# Mutating a helical minibinder against a methyltransferase DNA binding domain protein

The target was a methylated-DNA-[protein]-cysteine S-methyltransferase DNA binding domain-containing protein from Bacteria candidate phyla.

Target sequence: MNNRELVYKIVSLIPKGKVLTYAALAKLAGVKSPRLVGKILHQNKDPKNIPCHRVVNSRGEAATNYAFGGAGDQLKKLRAERIETIKSRVNLTKHLWQPINCLSSYFKLLRNYSEPGLLSGKEN

Starting binder: QKFSFATRRLMYRILRRSFRREAEFYMSEEGRRILRDPEGAEEIRNALTGMLIALLRMLRELEEEAQ

Computed backbone of the complex, before any changes:
């Protein structure tokens, strides 16, 4: 699975009525640059299953180069999902999606169970 | 910190099993009752989605290293 595929999978998980920023999406995907994320999203060929309209900049602004009809069409899709906008900016305090990062909890759990039995664990 | 390929593969399998158990609980009758509360359902969905994102990143890294 490459960076493009991972970015698209994460975007497909953004709940209706929620958004991510390019920076937050880059961090979640482990991609170095929010700009690269923007390029990947601009090339989206499956907007029905990959709702890239739910990705905005750090100010909550729609993309002027949104691939499916520019900023106006992106805002229209967001408002159809009951996402509040103020002066054409998404209210990020209300609509920013914050999935829980479980990696630190997972590594802490693994450290506590790094006994020989853990390494010999059975699989389904 | 740097873990071996075998150790990271084991970590992935443990997290995948934990995620599956949590998902199966919330598909059960008891779990669906908890999901009727919209705020509780949002919290649970966010937690499960965070685990899924972690699994997807770990899987990508393992696949790239195995090539």
């Amino acid at each position: 699975m490459n960076n493009r595929e991972l970015v698209y999978k994460i975007v497909s998980l953004i709940p209706k009525g929620k958004v991510l920023t390019y920076a937050a999406l880059a961090k979640l995907a482990g991609v170095k640059s929010p700009r690269l994320v923007g390029k990947i999203l601009h090339q989206n060929k499956d907007p029905k299953n990959i709702p890239c309209h739910r990705v905005v900049n750090s100010r909550g602004e729609a993309a002027t180069n949104y691939a499916f009809g520019g900023a106006g069409d992106q805002l229209k899709k967001l408002r159809a999902e009951r996402i509040e906008t103020i002066k054409s900016r998404v209210n990020l305090t209300k609509h920013l999606w914050q999935p829980i990062n479980c990696l630190s909890s997972y590594f802490k759990l693994l450290r506590n169970y790094s006994e020989p039995g853990l390494l010999s664990g059975k699989e389904n | 910190q740097k873990f071996s390929f075998a150790t990271r593969r084991l970590m992935y399998r443990i997290l995948r099993r934990s995620f599956r158990r949590e998902a199966e609980f919330y598909m059960s009758e008891e779990g669906r009752r908890i999901l009727r509360d919209p705020e509780g359902a949002e919290e649970i969905r966010n937690a499960l989605t965070g685990m899924l994102i972690a699994l997807l990143r770990m899987l990508r890294e393992l696949e790239e290293e195995a090539q």

All structures and binding effects described here were predicted by a model, and none was measured experimentally.

## Tryptophan in place of Leu15, histidine of Met51, phenylalanine of Met58 and glutamate of Arg60

The model predicted that these mutations weakened the interface. In the parent, the starting binder, Arg60 on helix 3 lay against target Met1 and Leu6 and hydrogen-bonded to Asn3 and the Ala29 backbone. Glutamate, shorter and oppositely charged, probably could not substitute. Binder Leu15 had also touched target Tyr106, however, and the mutant could not be placed reliably, so the cause remained uncertain.

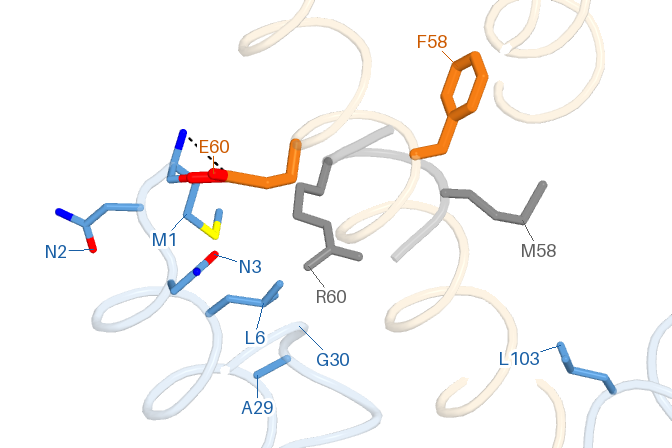
Glutamate in place of Arg60 and phenylalanine in place of Met58 (old side chains gray, new orange), with target Asn3, Ala29 and Leu103 (blue). Dashes in these pictures mark polar contacts in a single prediction; only those that persist from model to model count as bonds in the text.

## Leucine in place of Ile14, valine of Ile44, leucine of Ala54 and aspartate of Glu65

In a word, the prediction was worse. Binder Ile14 on helix 1 had rested on target Leu118, and binder Ala54 had grazed target Leu103. Altered shape at either site may have spoiled the fit, but no dependable complex emerged to show it.

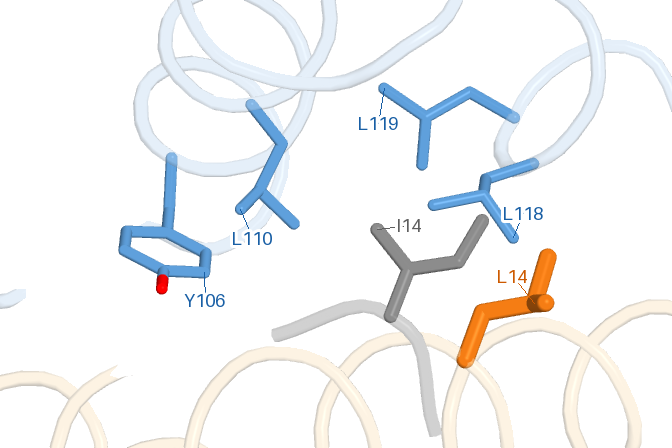
Leucine in place of Ile14, with target Leu110 and Leu118.

## Phenylalanine in place of both Arg45 and Arg60

With both phenylalanines in place, the target was predicted to be engaged less well than by the parent. The binder's position became uncertain. Its Arg45 had made no lasting contact, so the likelier cost was at position 60, where phenylalanine could not supply arginine's hydrogen bonds.

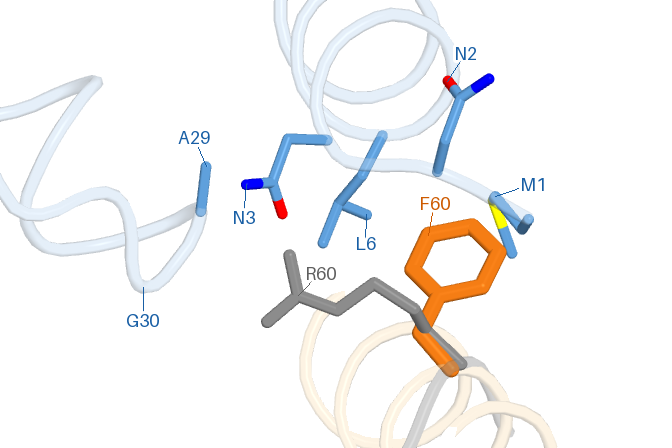
Phenylalanine in place of Arg60, overlaid on the parent's pose, with target Asn3 and Ala29.

## Methionine in place of Leu10, histidine of Tyr12, lysine of Ile14 and valine of Met51

According to the model, this set weakened the interface, and no clear binding mode remained. Of these binder residues, only Ile14 had made a firm contact, with target Leu118. A charged lysine plausibly suited that nonpolar partner poorly.

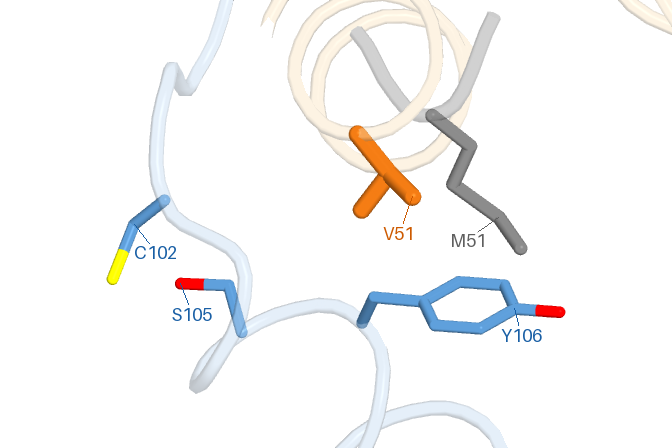
Valine in place of Met51, with target Cys102, Ser105 and Tyr106.

## Serine in place of Leu10 and glycine of Leu56

The computed verdict on this pair was worse. Binder Leu56 had nestled against target Leu6 and Lys9. Glycine offers no side chain for packing and tends to loosen helices, which may explain why the mutant found no convincing position.

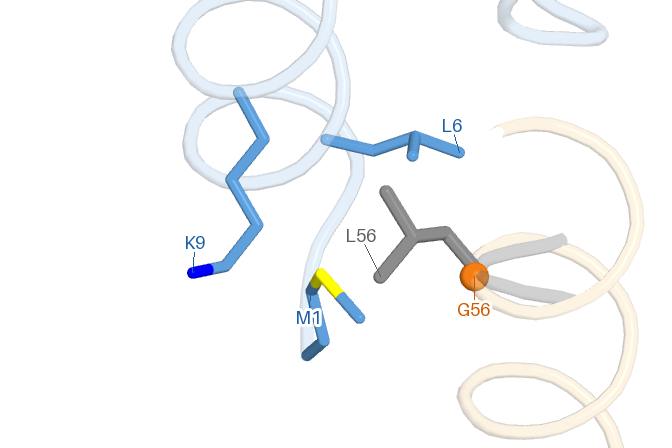
Glycine in place of Leu56, overlaid on the parent's pose, with target Leu6 and Lys9.

## Alanine in place of Met11, tyrosine of Arg45, valine of Thr49 and isoleucine of Gly50

Carrying these mutations, the binder was expected to engage the target less well than the parent, and its placement was unresolved. Alanine shortened a side chain that had reached target Phe107, while isoleucine added bulk close to target Pro99 and Ile100. Either lost packing or crowding could have been responsible.

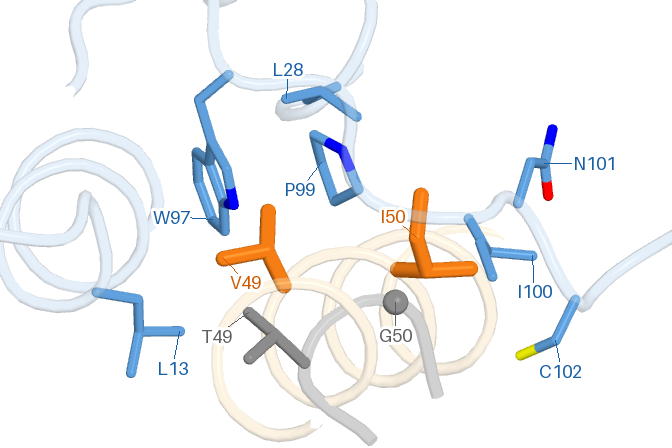
Isoleucine in place of Gly50 and valine in place of Thr49, overlaid on the parent's pose, with target Trp97, Pro99 and Ile100.

## Arginine in place of Leu10, alanine of Glu43, valine of Ile44 and tyrosine of Arg45

The model predicted a far stronger interface, and this mutant became the parent. Where binder Arg45 had lacked a steady partner, Tyr45 lay against target Pro15 and Trp97 and hydrogen-bonded to the Leu13 backbone, a fitting use of a ring tipped with a hydroxyl. Binder Arg57 also gained contact with target Ala29.

The new Arg10 only brushed target Glu123, and binder positions 43 and 44 still made no regular contact. Tyr45 therefore seemed the main contributor, although it was never tested alone and had not rescued the preceding mutant.

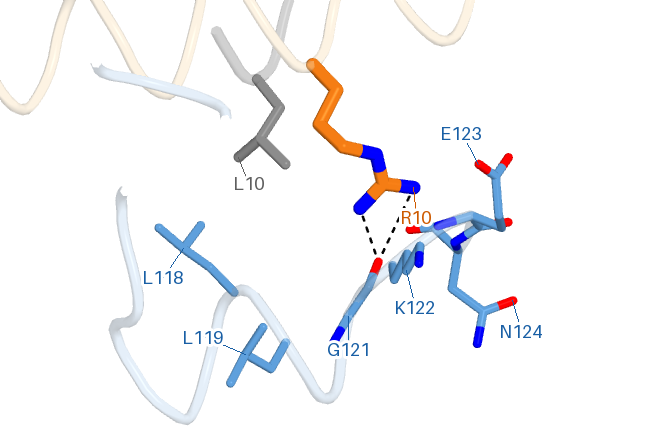
Arginine in place of Leu10, with target Leu118 and Glu123.

## Alanine in place of Arg10, arginine of both Ile14 and Ala47, and leucine of Ala54

Summed up in a word, the modelled result was worse. The binder sat differently, with none of the new residues holding the target. Its Ile14 had packed against target Leu110 and Leu118, and trading that hydrophobic contact for a charge may have encouraged the move.

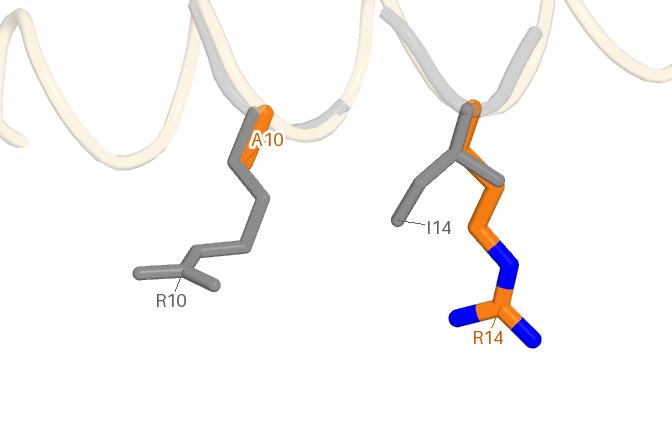
Arginine in place of Ile14 and alanine in place of Arg10, with the parent overlaid on the mutant's pose and no target residue near enough to draw.

## Tyrosine in place of Leu15, arginine of Ala47, alanine of Thr49 and lysine of Ala54

With these mutations, the target was predicted to be engaged about as well as by the parent, which was retained. The binder adopted another pose: its residue 15 left target Tyr106, and its residue 49 exchanged target Leu13 and Trp97 for Leu6. These contacts did not explain the even result.

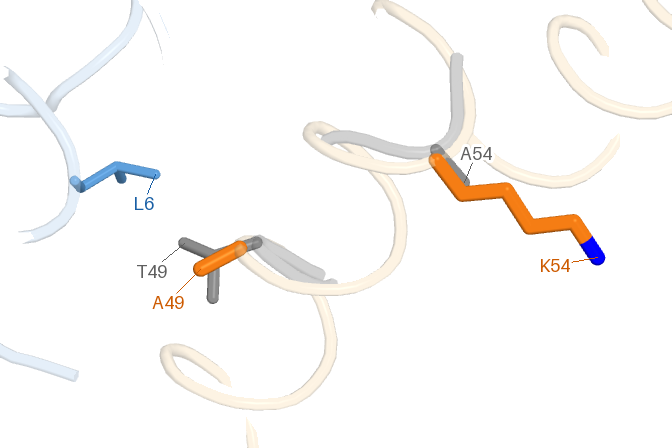
Alanine in place of Thr49 and lysine in place of Ala54, with target Leu6 and the parent overlaid on the mutant's pose.

## Lysine in place of Arg10, aspartate of Asn46, tyrosine of Met51 and arginine of Ile53

In the model, this combination greatly weakened the interface and left no trustworthy pose. Binder Asn46 had hydrogen-bonded to target Trp97 and, backbone to backbone, to Ile100. Binder Ile53 had sat against target Ile10 and Pro99. Introducing charge into this largely nonpolar patch was a likely cost.

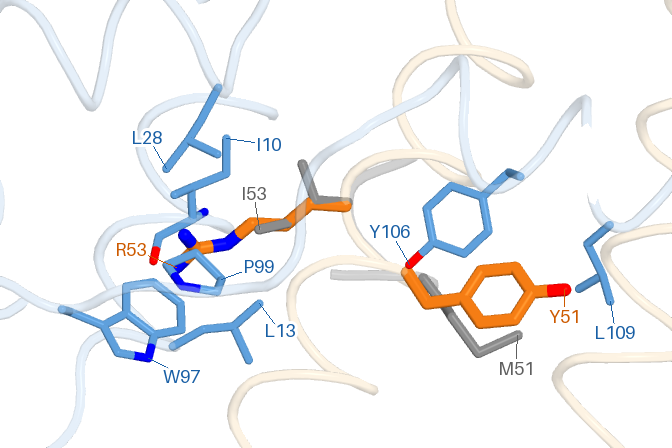
Arginine in place of Ile53 and tyrosine in place of Met51, overlaid on the parent's pose, with target Ile10, Pro99 and Tyr106.

## Asparagine in place of Met51 and tyrosine of Arg57

Put briefly, the prediction was far worse. Binder Arg57 had hydrogen-bonded to the backbone of target Lys27 and Leu28, near a helix end where exposed carbonyls suit a positive donor. Tyrosine lay on target Ala29 and Gly30 without those bonds. A new bond from binder Asn51 to the target's Cys102 backbone apparently did not compensate.

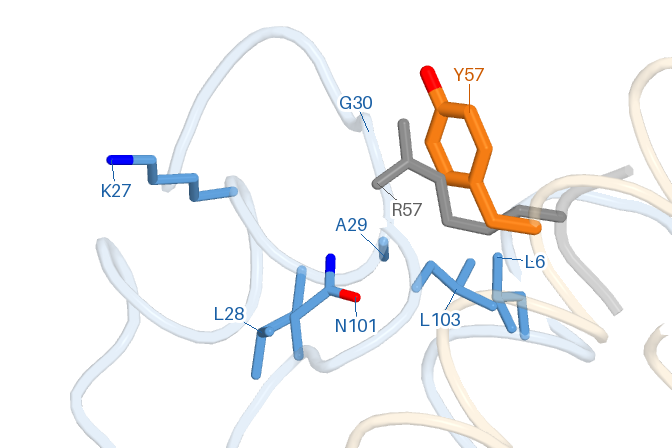
Tyrosine in place of Arg57, with target Lys27, Leu28, Ala29 and Gly30.

## Lysine in place of Arg21 and methionine of Arg60

With this pair in place, predicted engagement fell far below the parent's, and the binder could not be positioned with confidence. Methionine kept a long side chain but lacked the donors for target Asn3 and Ala29, suggesting that packing alone was insufficient. Binder Arg21 had bonded to target Tyr113, so its replacement may also have mattered.

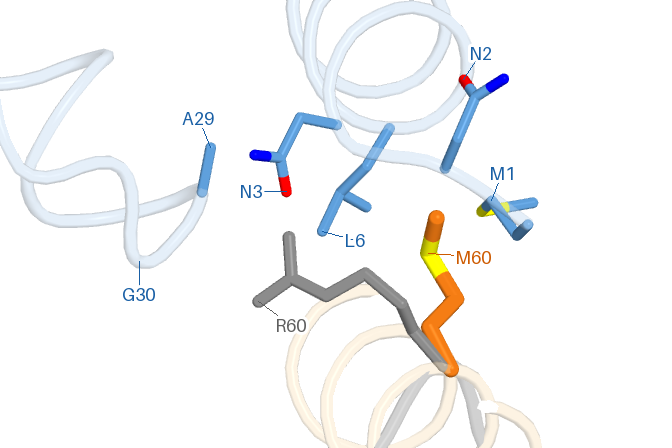
Methionine in place of Arg60, overlaid on the parent's pose, with target Met1, Asn3 and Ala29.

## Threonine in place of Gly40 and alanine of Thr49

The model indicated a stronger interface, and this mutant became the parent. Binder Ala49 kept threonine's contact with target Trp97 but gave up Leu13, which binder Ile53 now reached. Binder Ile14 lost target Leu110. A small, helix-favoring alanine may have let helix 3 settle more comfortably, although Thr40, which had no steady partner, could have helped indirectly.

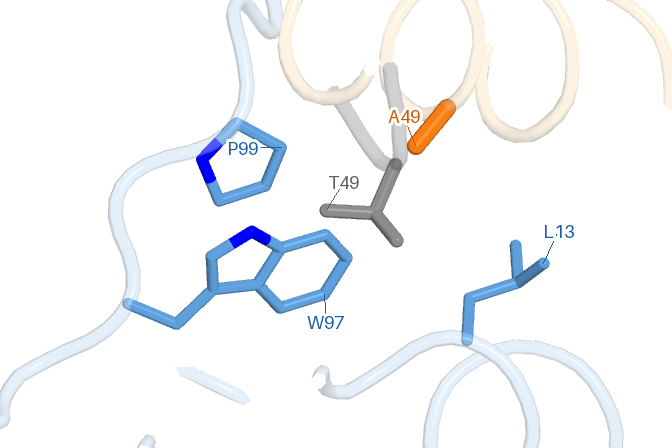
Alanine in place of Thr49, with target Leu13, Trp97 and Pro99.

## Glycine in place of Ala47 and asparagine of Gly50

The short verdict from the model was far worse. Both original residues had skimmed target Ile100, whereas the mutant bound in another pose, with its Asn50 just reaching target Met1. Bulk at position 50 or a more flexible helix could have displaced it.

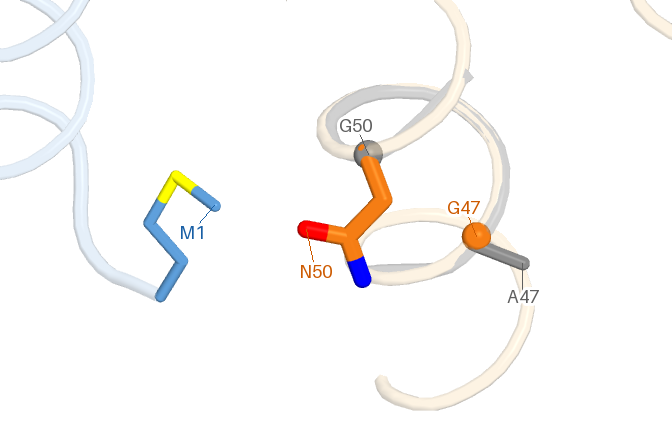
Asparagine in place of Gly50 and glycine in place of Ala47, with target Met1 and the parent overlaid on the mutant's pose.

## Tryptophan in place of Ser18, lysine of Arg33, valine of Ile53 and leucine of Ala54

So mutated, the binder was predicted to engage the target far less well than the parent. It shifted, and its Trp18 gained packing against target Phe107 and Leu110. On helix 3, however, Val53 exchanged target Leu13 for Leu28, Leu54 lost alanine's contact with target Tyr106, and Asn46 lost its backbone bond to target Ile100. The seating of this helix seemed to matter more than added contacts elsewhere.

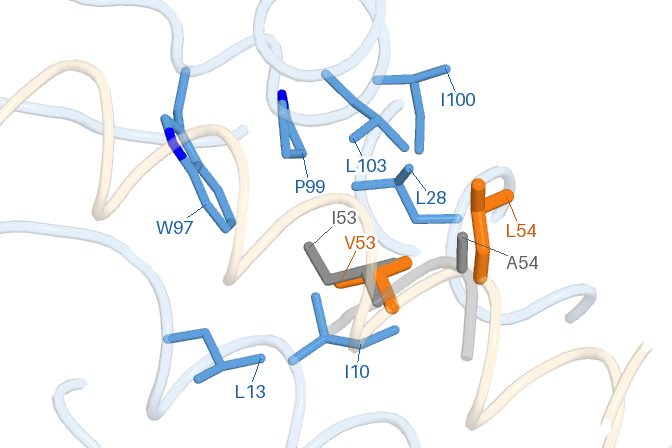
Valine in place of Ile53 and leucine in place of Ala54, with target Ile10, Leu13, Leu28 and Ile100.

## Arginine in place of Ser18, tyrosine of Arg33, arginine of Leu56 and histidine of Glu63

These mutations sharply weakened the modelled interface, leaving no reliable complex. Binder Leu56 had fitted against target Met1, Leu6 and Lys9, and binder Glu63 had bonded to the Met1 backbone. Arginine was probably unwelcome among nonpolar groups and beside a lysine, and histidine may not have preserved the bond.

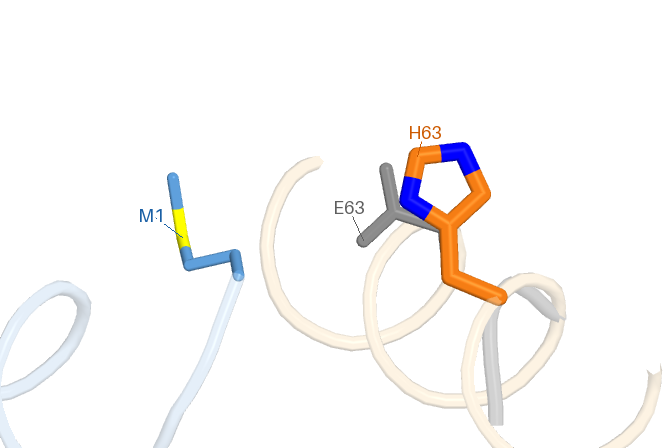
Histidine in place of Glu63, overlaid on the parent's pose, with target Met1.

## Tryptophan in place of Ser18, phenylalanine of Gly50, valine of Ile53 and tyrosine of Arg60

In short, the predicted outcome was far worse. With no credible pose to inspect, the possible causes included crowding beside target Pro99 and Ile100, reduced packing against Ile10 and Leu13, and loss of the hydrogen bonds made by binder Arg60.

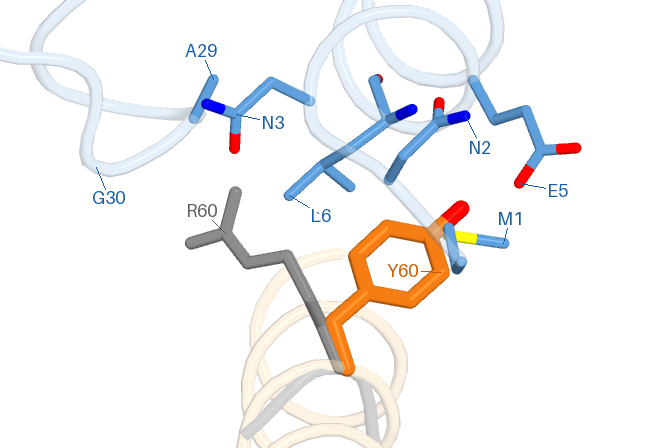
Tyrosine in place of Arg60, overlaid on the parent's pose, with target Asn3, Leu6 and Ala29.

## Serine in place of Glu30 and tryptophan of Arg57

With these two in place, computed engagement was poorer than the parent's. Binder position 30 had no steady partner before or after. Trp57 spread over target Leu28, Ala29 and Gly30 and bonded to the backbone of Leu28 instead of Lys27. As with tyrosine, broader packing seemed a poor exchange for arginine's charge at this helix end.

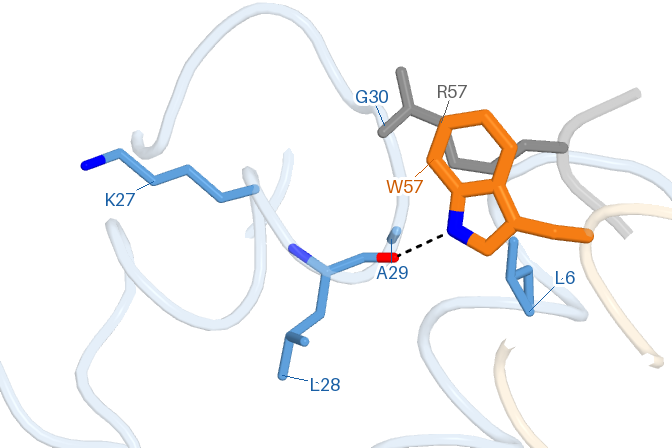
Tryptophan in place of Arg57, with target Lys27, Leu28, Ala29 and Gly30.

## The resulting binder and the target's preferences

The best design carried Arg10, Thr40, Ala43, Val44, Tyr45 and Ala49, and was predicted to bind far better than the starting binder, with a confidently modelled interface.

Final binder: QKFSFATRRRMYRILRRSFRREAEFYMSEEGRRILRDPETAEAVYNALAGMLIALLRMLRELEEEAQ

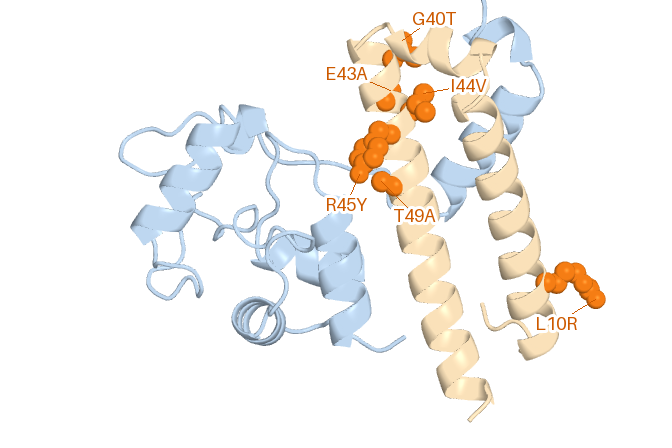
The whole final complex, with the target pale blue, the binder pale orange and side chains that differ from the start as orange spheres.

The predictions favored an interface carried by binder helix 3. At one end, they favored tyrosine at 45 to combine packing with a backbone hydrogen bond, asparagine at 46 to bond with target Trp97 and Ile100, and small residues at 49 and 50. In the middle, nonpolar Leu52, Ile53 and Leu56 covered the target helix bearing Leu6, Ile10 and Leu13, while binder Met51 and Ala54 met target Tyr106. At the far end, binder Arg57, Arg60 and Glu63 supplied charged side chains that hydrogen-bonded to the target backbone.

The predictions disfavored mutants that enlarged binder Gly50, shortened or charged Ile53 or Leu56, made position 57 aromatic, or replaced Arg60. Because every mutant combined several mutations, these preferences remained inferences from recurring patterns.